Engineer: A helix phenylalanine sits amid the site on our target, the sulfurtransferase complex subunit TusD from Pseudoalteromonadaceae.

Target: MRYLIMLHGKAWSEQSVLSACQFSEAAIAQGHIIDAIFLYQDGVTNALPNLEISSDELNGQSELLKLHKAFGVPLWLCVTAGVKRGIHETHVEHGFKIAGLAEFAERCSIVDKVIQFK

Starting antibody Fv: VH: EVQLVQSGAEVKKPGESLKISCKGSGYDFDLYNLGWVRQMPGKGLEWMGIILVLLSATRYSPSFQGQVTISADKSISTAYLQWSSLKASDTAMYYCARVEFIGGRWEYIDYWGQGTLVTVSS VL: QSVLTQPPSVSGAPGQRVTISCTGSSSNFRKGNYVHWYQQLPGTAPKLLIYGNSDRPSGVPDRFSGSKSGTSASLAITGLQSEDEADYYCQSPGGTPFNLVFGGGTKLTVL

The predicted pose of the binder on its target:
């Protein structure tokens, strides 16, 4: 099965980001496909550079980047939500890409399910 | 420096078991996936399958499903290709291959092992 | 298995330009799909030559170039040298993740 993940949770909101990453790993382990993780609303804050998260805390951004590196999972952030929060192309952590509504709509037409994590 | 160092050449008889290895170094072994490629004498490259090291999950090419076992030991940064019962038709060069992505999802091989020649003859 | 078709052999004289084609189905060569190329010198392991249709890894001379158009990809070698004598393989993604598909290979002979 092919999934598109919508993630609304903040980088420092560990529950929803961790849940999305855990679901994605389990799905991949079972032979499913994570087509992309699309960051929307406050979820775009996961793409911010220079986040300072304590070494004794789970790092949501680090978990997302691990999925990207290990399995090639695209990490996209909504351009509109990003602009509202002051996030521009030059202020995005390496591994994340800004995407618009057209890209999201294209991926939605391809995947079997869209799953949201708030 | 990234290196994939494979175990030495093997000469075996039909029906024997075999496990060959590929040790990765110079990179974070758990964050990359290792595949295996067969090249029969005088022939082209054939994709056999891959281990997703982080998850210890395997994917086999349809032609090789049930024919071989791919595994890894993260503690020593080593992947394995294994036969329970070799056939003469398994005579080939076997390469391990580190898989990388472009565009966030398109697989290619950025580093190859030196190859392990397996000869199966009666 | 998907089919990537390459000519079995090509040849050229030193200094000439040669091209090696790789033809696939429209599903292999959809918009956004990528073709990669490997060089296998005699008696050695393959090495990455071109990735992402046209990108060269560090250490690969710019006389090697790749392109993709429609259902076809092409590897071009200009200024042909005797050390370019090798087998060349194209590779695309298969129908599922982590299933790579190779072309049949092309033997390049330098005359």
């Amino acid at each position: 099965m092919r999934y598109l993940i919508m993630l609304h949770g903040k980088a420092w909101s560990e529950q929803s980001v961790l849940s999305a990453c855990q679901f994605s790993e389990a799905a991949i382990a079972q032979g499913h496909i994570i087509d992309a993780i699309f960051l929307y609303q406050d979820g775009v804050t996961n793409a911010l550079p220079n986040l300072e998260i304590s070494s004794d805390e789970l790092n949501g951004q680090s978990e997302l980047l691990k999925l990207h590196k290990a399995f090639g999972v695209p990490l996209w952030l909504c351009v509109t939500a990003g602009v509202k929060r002051g996030i521009h192309e030059t202020h995005v952590e390496h591994g994340f890409k800004i995407a618009g509504l057209a890209e999201f709509a294209e991926r939605c037409s391809i995947v079997d399910k869209v799953i949201q994590f708030k | 420096e990234v290196q994939l160092v494979q175990s030495g050449a093997e000469v075996k008889k039909p029906g024997e078991s075999l496990k060959i290895s590929c040790k990765g170094s110079g990179y974070d072994f758990d964050l990359y996936n290792l595949g295996w490629v067969r090249q029969m004498p005088g022939k082209g490259l054939e994709w056999m399958g891959i281990i997703l090291v982080l998850l210890s999950a395997t994917r086999y090419s349809p032609s090789f499903q049930g024919q071989v076992t791919i595994s890894a030991d993260k503690s020593i940064s080593t992947a394995y290709l294994q036969w329970s019962s070799l056939k003469a038709s398994d005579t080939a060069m076997y390469y391990c291959a580190r898989v990388e992505f472009i565009g966030g999802r398109w697989e290619y091989i950025d580093y190859w092992g030196q190859g392990t020649l397996v000869t199966v003859s009666s | 298995q998907s089919v990537l078709t390459q000519p079995p052999s090509v040849s050229g004289a030193p200094g000439q330009r040669v091209t090696i084609s790789c033809t696939g189905s429209s599903s292999n060569f959809r918009k956004g799909n990528y073709v990669h190329w490997y060089q296998q010198l005699p008696g050695t392991a393959p090495k990455l030559l071109i990735y992402g249709n046209s990108d060269r890894p560090s250490g690969v001379p710019d006389r090697f170039s790749g392109s993709k158009s429609g259902t076809s990809a092409s590897l071009a070698i200009t200024g042909l040298q005797s050390e370019d004598e090798a087998d060349y393989y194209c590779q695309s993604p298969g129908g599922t993740p982590f299933n790579l598909v190779f072309g049949g290979g092309t033997k390049l002979t330098v005359l």

How does the antibody meet it?

Analyst: That is target F71, surrounded by heavy L52, L54, L55 and F101 and light F98. Numbering is sequential along each chain. Structures and outcomes all come from computational prediction, with nothing measured in a lab.

Engineer: Round one tries heavy L55Y, heavy F101M and light P97F. What happens?

Analyst: Heavy L55 lies against target E25, I28, A29 and F71, heavy F101 against F71 and G72, and light P97 against I33. The edits are predicted to weaken binding greatly, leaving no reliable pose. Tyrosine may crowd the leucine's niche, but no edit is isolated.

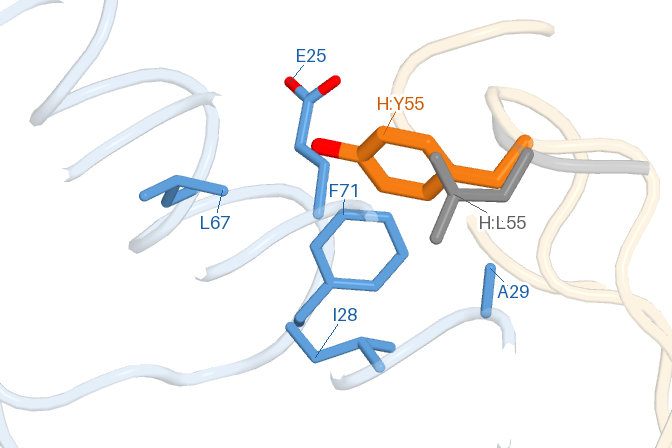
Heavy L55Y is overlaid on the earlier pose, old side chain gray and new orange, with target E25, I28, A29 and F71 in blue. The close-ups each come from a single predicted structure, whose polar contacts are dashed; a bond that most other predictions lack is treated as absent in the text.

Engineer: What about heavy E100Q and R105V?

Analyst: Heavy E100 forms a salt bridge with target K69. Heavy R105 bonds to target D35 and touches P74, but sits near R107. Predicted binding is essentially unchanged, so the parent sequence stays. The glutamine only grazes target K69, and the valine makes no lasting contact. Relieved charge repulsion and new contacts elsewhere may offset the lost bridges.

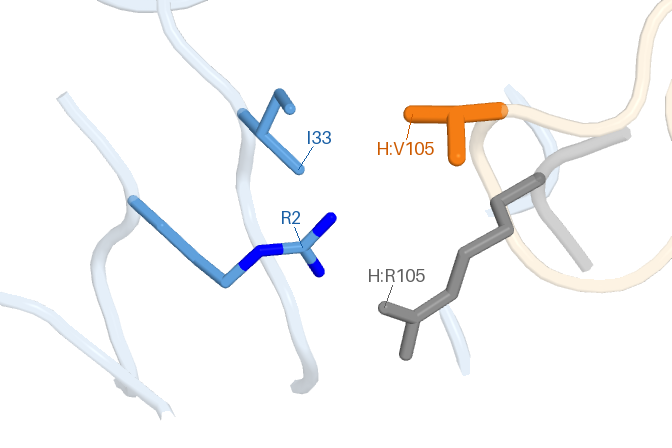
Heavy R105V is shown in the new pose with target R2 and I33.

Engineer: And heavy L31R, L55M and R105Y?

Analyst: Heavy L31 rests on target K66, and the other two sit as described. The modelled interface deteriorates sharply, with no dependable placement. Arginine beside a lysine could be repelled, and methionine may fit the leucine's niche poorly.

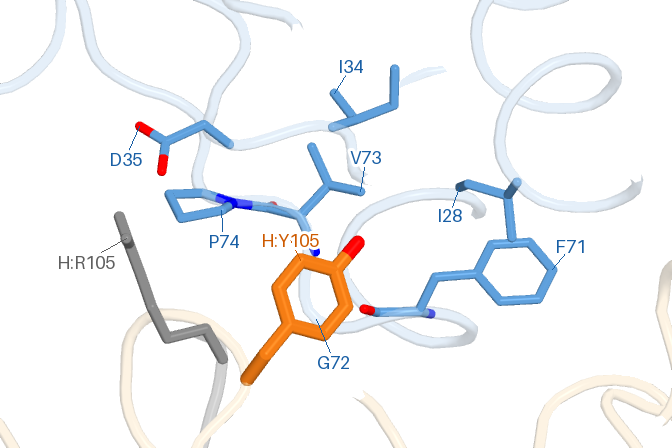
Heavy R105Y is overlaid on the earlier pose near target D35 and P74.

Engineer: How do heavy L54F, heavy L55Y and light F98Y fare?

Analyst: All three original residues touch target F71, and heavy L54 also reaches K66. This round is expected to reduce affinity severely, and its pose is uncertain. Three larger side chains may overfill the space around one ring.

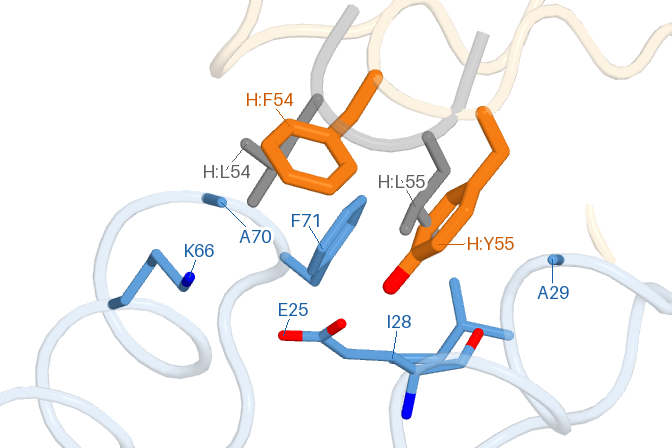
Heavy L54F and L55Y appear with target I28, A29, K66 and F71.

Engineer: Round five brings heavy I102R and G103R.

Analyst: Neither original residue holds a steady contact. The pair is predicted to strengthen binding and joins the parent sequence. Both arginines merely brush target G72. Light P97 gains target G31 and light F98 gains I28, while heavy E100 loses its salt bridge and heavy R59 its hydrogen bond to the I28 backbone. These contacts do not clearly explain the gain.

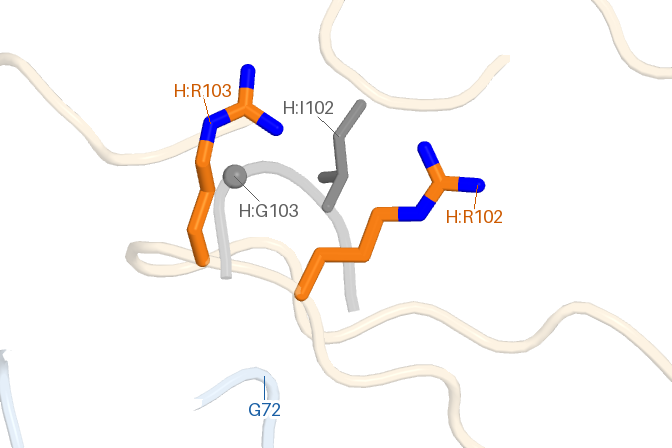
Heavy I102R and G103R are shown in the new pose beside target G72.

Engineer: What follows from heavy L31Y, R59D and R103H?

Analyst: Heavy L31 now touches target K66 and K69, heavy R59 bonds to the Q30 backbone, and heavy R103 skims G72. Predicted binding weakens greatly. The tyrosine keeps both lysine contacts, but the aspartate and histidine disengage. Aspartate's side chain cannot donate arginine's hydrogen bond, which may contribute.

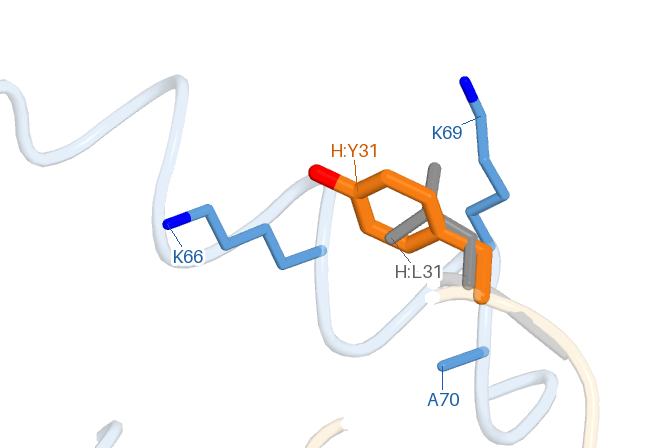
Heavy L31Y appears with target K66, K69 and A70.

Engineer: And heavy A57V with F101R?

Analyst: The alanine touches target A29, and the phenylalanine F71. These edits are predicted to impair binding. Both replacements keep those partners, though light F98 loses target I28. A charged group may suit this nonpolar patch poorly, or valine may be too bulky.

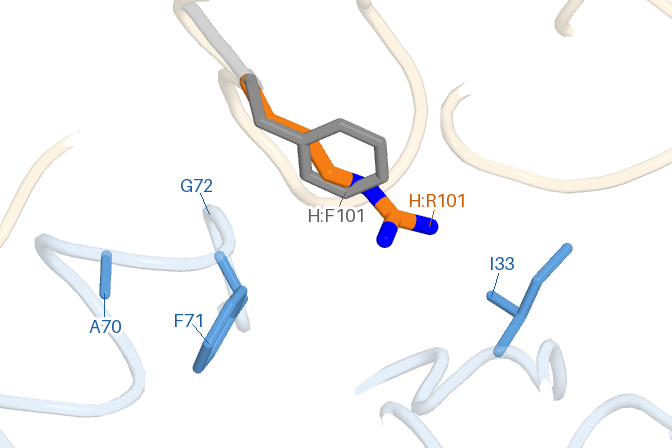
Heavy F101R is drawn with target I33, A70, F71 and G72.

Engineer: Round eight pairs heavy L52Y with light P97N.

Analyst: Heavy L52 meets target F71, while light P97 covers G31 and I33. Expected affinity falls steeply. The tyrosine adds target I28 and A29, but light F98 loses I28 and the asparagine has no stable partner. The bigger ring may displace its neighbours, and losing proline may loosen the light loop.

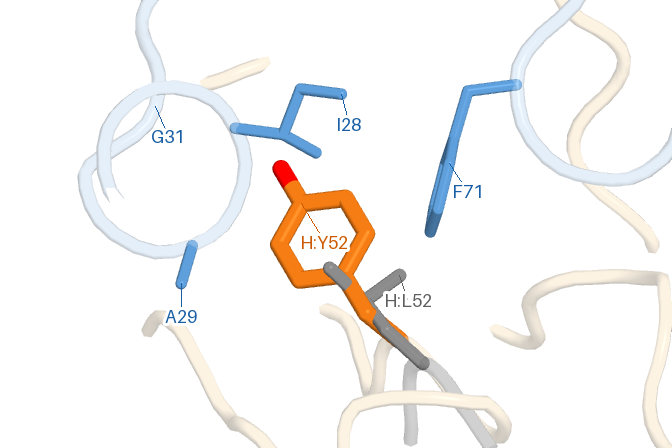
Heavy L52Y is shown among target I28, A29, G31 and F71.

Engineer: What of heavy L55N, heavy R59S and light F98Y?

Analyst: The leucine fills its niche beside target F71, the arginine bonds to the Q30 backbone, and the phenylalanine touches I28 and F71. The set is predicted to impair binding severely, and no credible pose emerges. Added polarity probably suits the greasy patch badly.

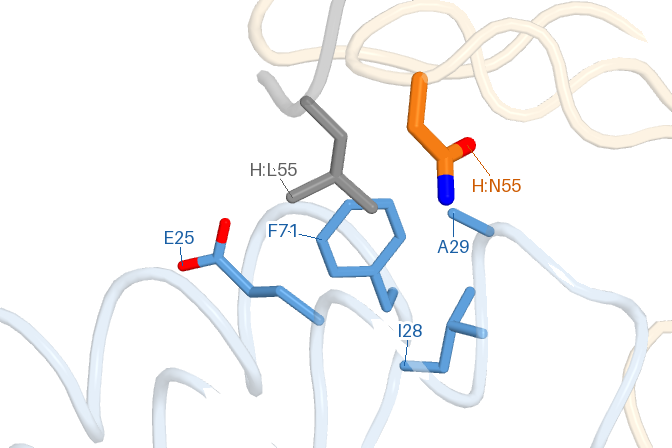
Heavy L55N appears with target E25, I28, A29 and F71.

Engineer: How about heavy N33I and R103N?

Analyst: Heavy N33 hydrogen-bonds to the target A70 backbone, and heavy R103 grazes G72. The modelled interface deteriorates. The isoleucine leans on target F71, while the new asparagine touches I33 and makes a backbone hydrogen bond to R2. Those gains apparently fail to repay the lost bond to A70.

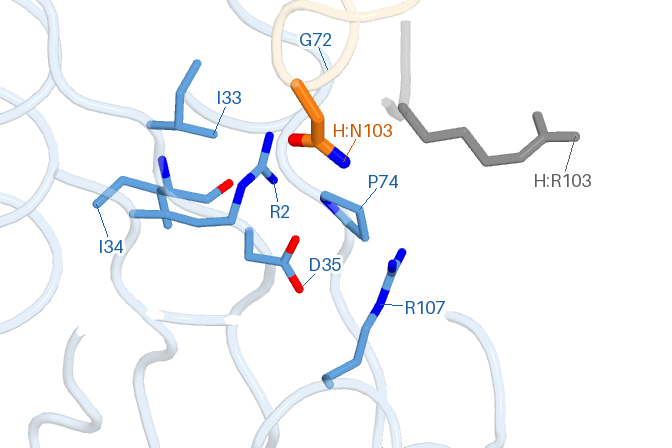
Heavy R103N is shown in the new pose with target R2, I33 and G72.

Engineer: Round eleven has heavy L54K, L55N and R103Y.

Analyst: Heavy L54 spans target K66, A70 and F71, with heavy L55 in its niche and heavy R103 near G72. A large loss of affinity is expected, and the pose is unresolved. Lysine may repel target K66, and replacing both leucines would remove nonpolar cover from F71.

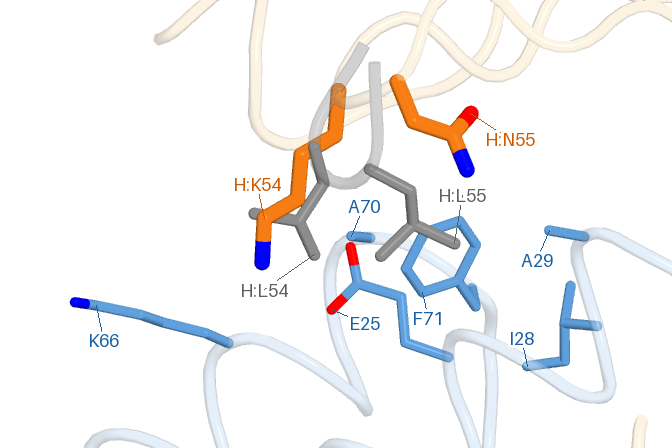
Heavy L54K and L55N are drawn with target I28, K66, A70 and F71.

Engineer: And heavy N33Y, L52R and F101I?

Analyst: The asparagine bonds to target A70, and the other two press against F71. This combination is predicted to weaken binding drastically, without a trustworthy pose. A lost hydrogen bond and a buried charge are plausible causes.

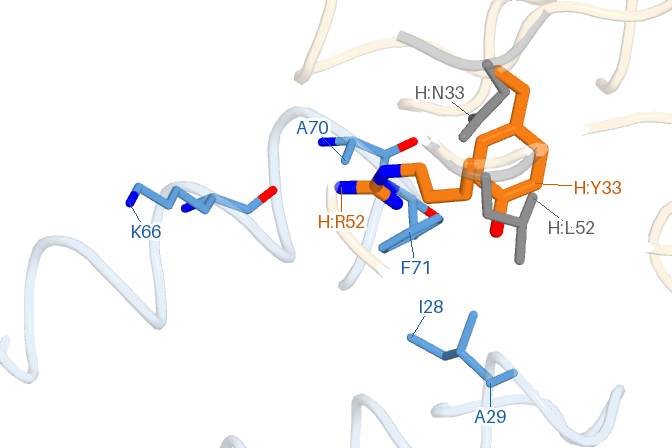
Heavy N33Y and L52R are overlaid on the earlier pose near target A70 and F71.

Engineer: What do heavy F101M, heavy G104A and light F29L do?

Analyst: Of the original residues, only heavy F101 has a steady contact, with target F71. The modelled interface improves, and all three edits enter the parent sequence. The methionine keeps F71 and adds a backbone-to-backbone hydrogen bond with G72. The alanine brushes target R2 and I33, the leucine stays out of contact, and heavy E100 regains its bridge to K69. Flexible methionine may let the loop settle, but it also featured in round one's loss and cannot take sole credit.

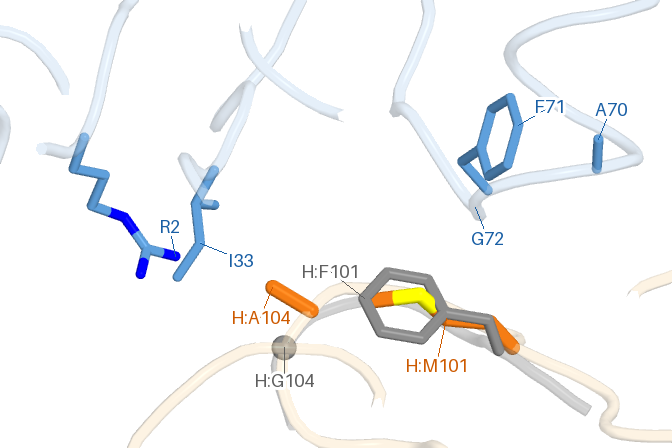
Heavy F101M and G104A appear with target R2, I33, F71 and G72.

Engineer: Next are heavy N33P, heavy I109F and light N99I.

Analyst: Only heavy N33 engages the target, through A70. These edits are expected to reduce affinity sharply. Proline scarcely reaches A70, the other two remain unengaged, and the bridge to K69 disappears. Proline cannot donate a hydrogen bond, a likely part of the cost.

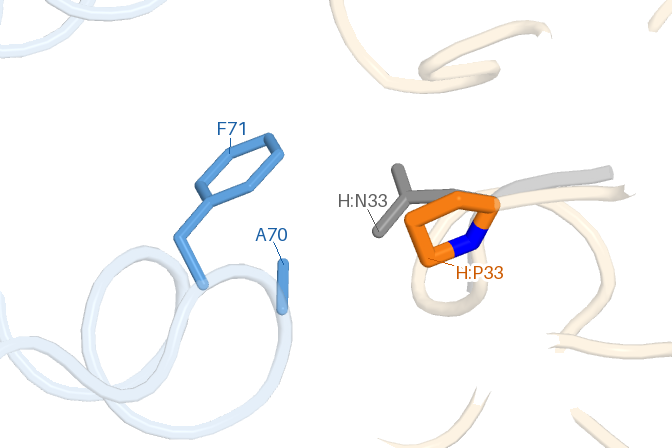
Heavy N33P is shown beside target A70 and F71.

Engineer: And heavy D30T with light F98N?

Analyst: Heavy D30 has no stable contact, while light F98 rests on target F71. The pair is predicted to weaken binding. Neither replacement holds the target, and heavy L54 loses K66. Losing the aromatic contact seems the likeliest reason.

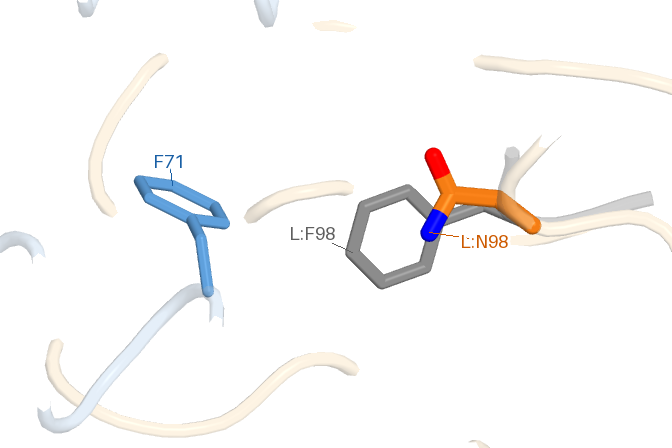
Light F98N is drawn with target F71.

Engineer: Which design comes out best?

Analyst: The parent sequence from round thirteen, carrying heavy F101M, I102R, G103R and G104A and light F29L. It is predicted to bind better than the start, with a confidently modelled interface.

Final design: VH: EVQLVQSGAEVKKPGESLKISCKGSGYDFDLYNLGWVRQMPGKGLEWMGIILVLLSATRYSPSFQGQVTISADKSISTAYLQWSSLKASDTAMYYCARVEMRRARWEYIDYWGQGTLVTVSS VL: QSVLTQPPSVSGAPGQRVTISCTGSSSNLRKGNYVHWYQQLPGTAPKLLIYGNSDRPSGVPDRFSGSKSGTSASLAITGLQSEDEADYYCQSPGGTPFNLVFGGGTKLTVL

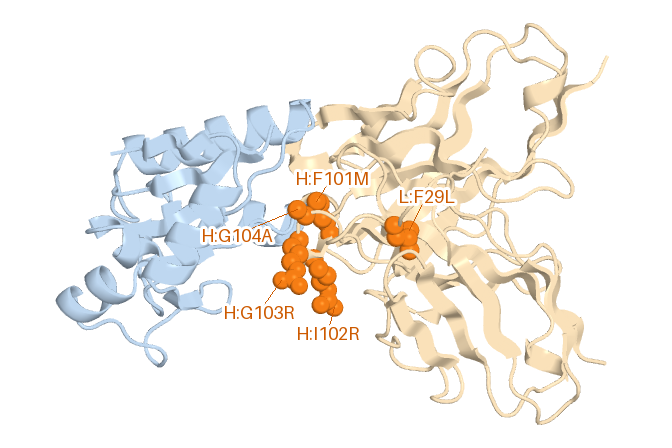
The whole complex shows the target in pale blue and the antibody in pale orange, with edited side chains as orange spheres.

Engineer: So what does this target want from a binder?

Analyst: The predictions favor a snug nonpolar collar around target F71: leucines at heavy 52, 54 and 55, methionine or phenylalanine at heavy 101, and phenylalanine at light 98. Beside it, light P97 covers target G31 and I33. They also favor heavy N33 bonding to the A70 backbone, with heavy L31 and Y32 meeting the target's lysines. The salt bridges look more negotiable, and the paired arginines at heavy 102 and 103 help for unclear reasons.

Avoid crowding the collar or making it polar or charged. Every round replacing heavy L55 or N33 is predicted to impair binding, although those edits always come with others, so their individual blame remains an inference.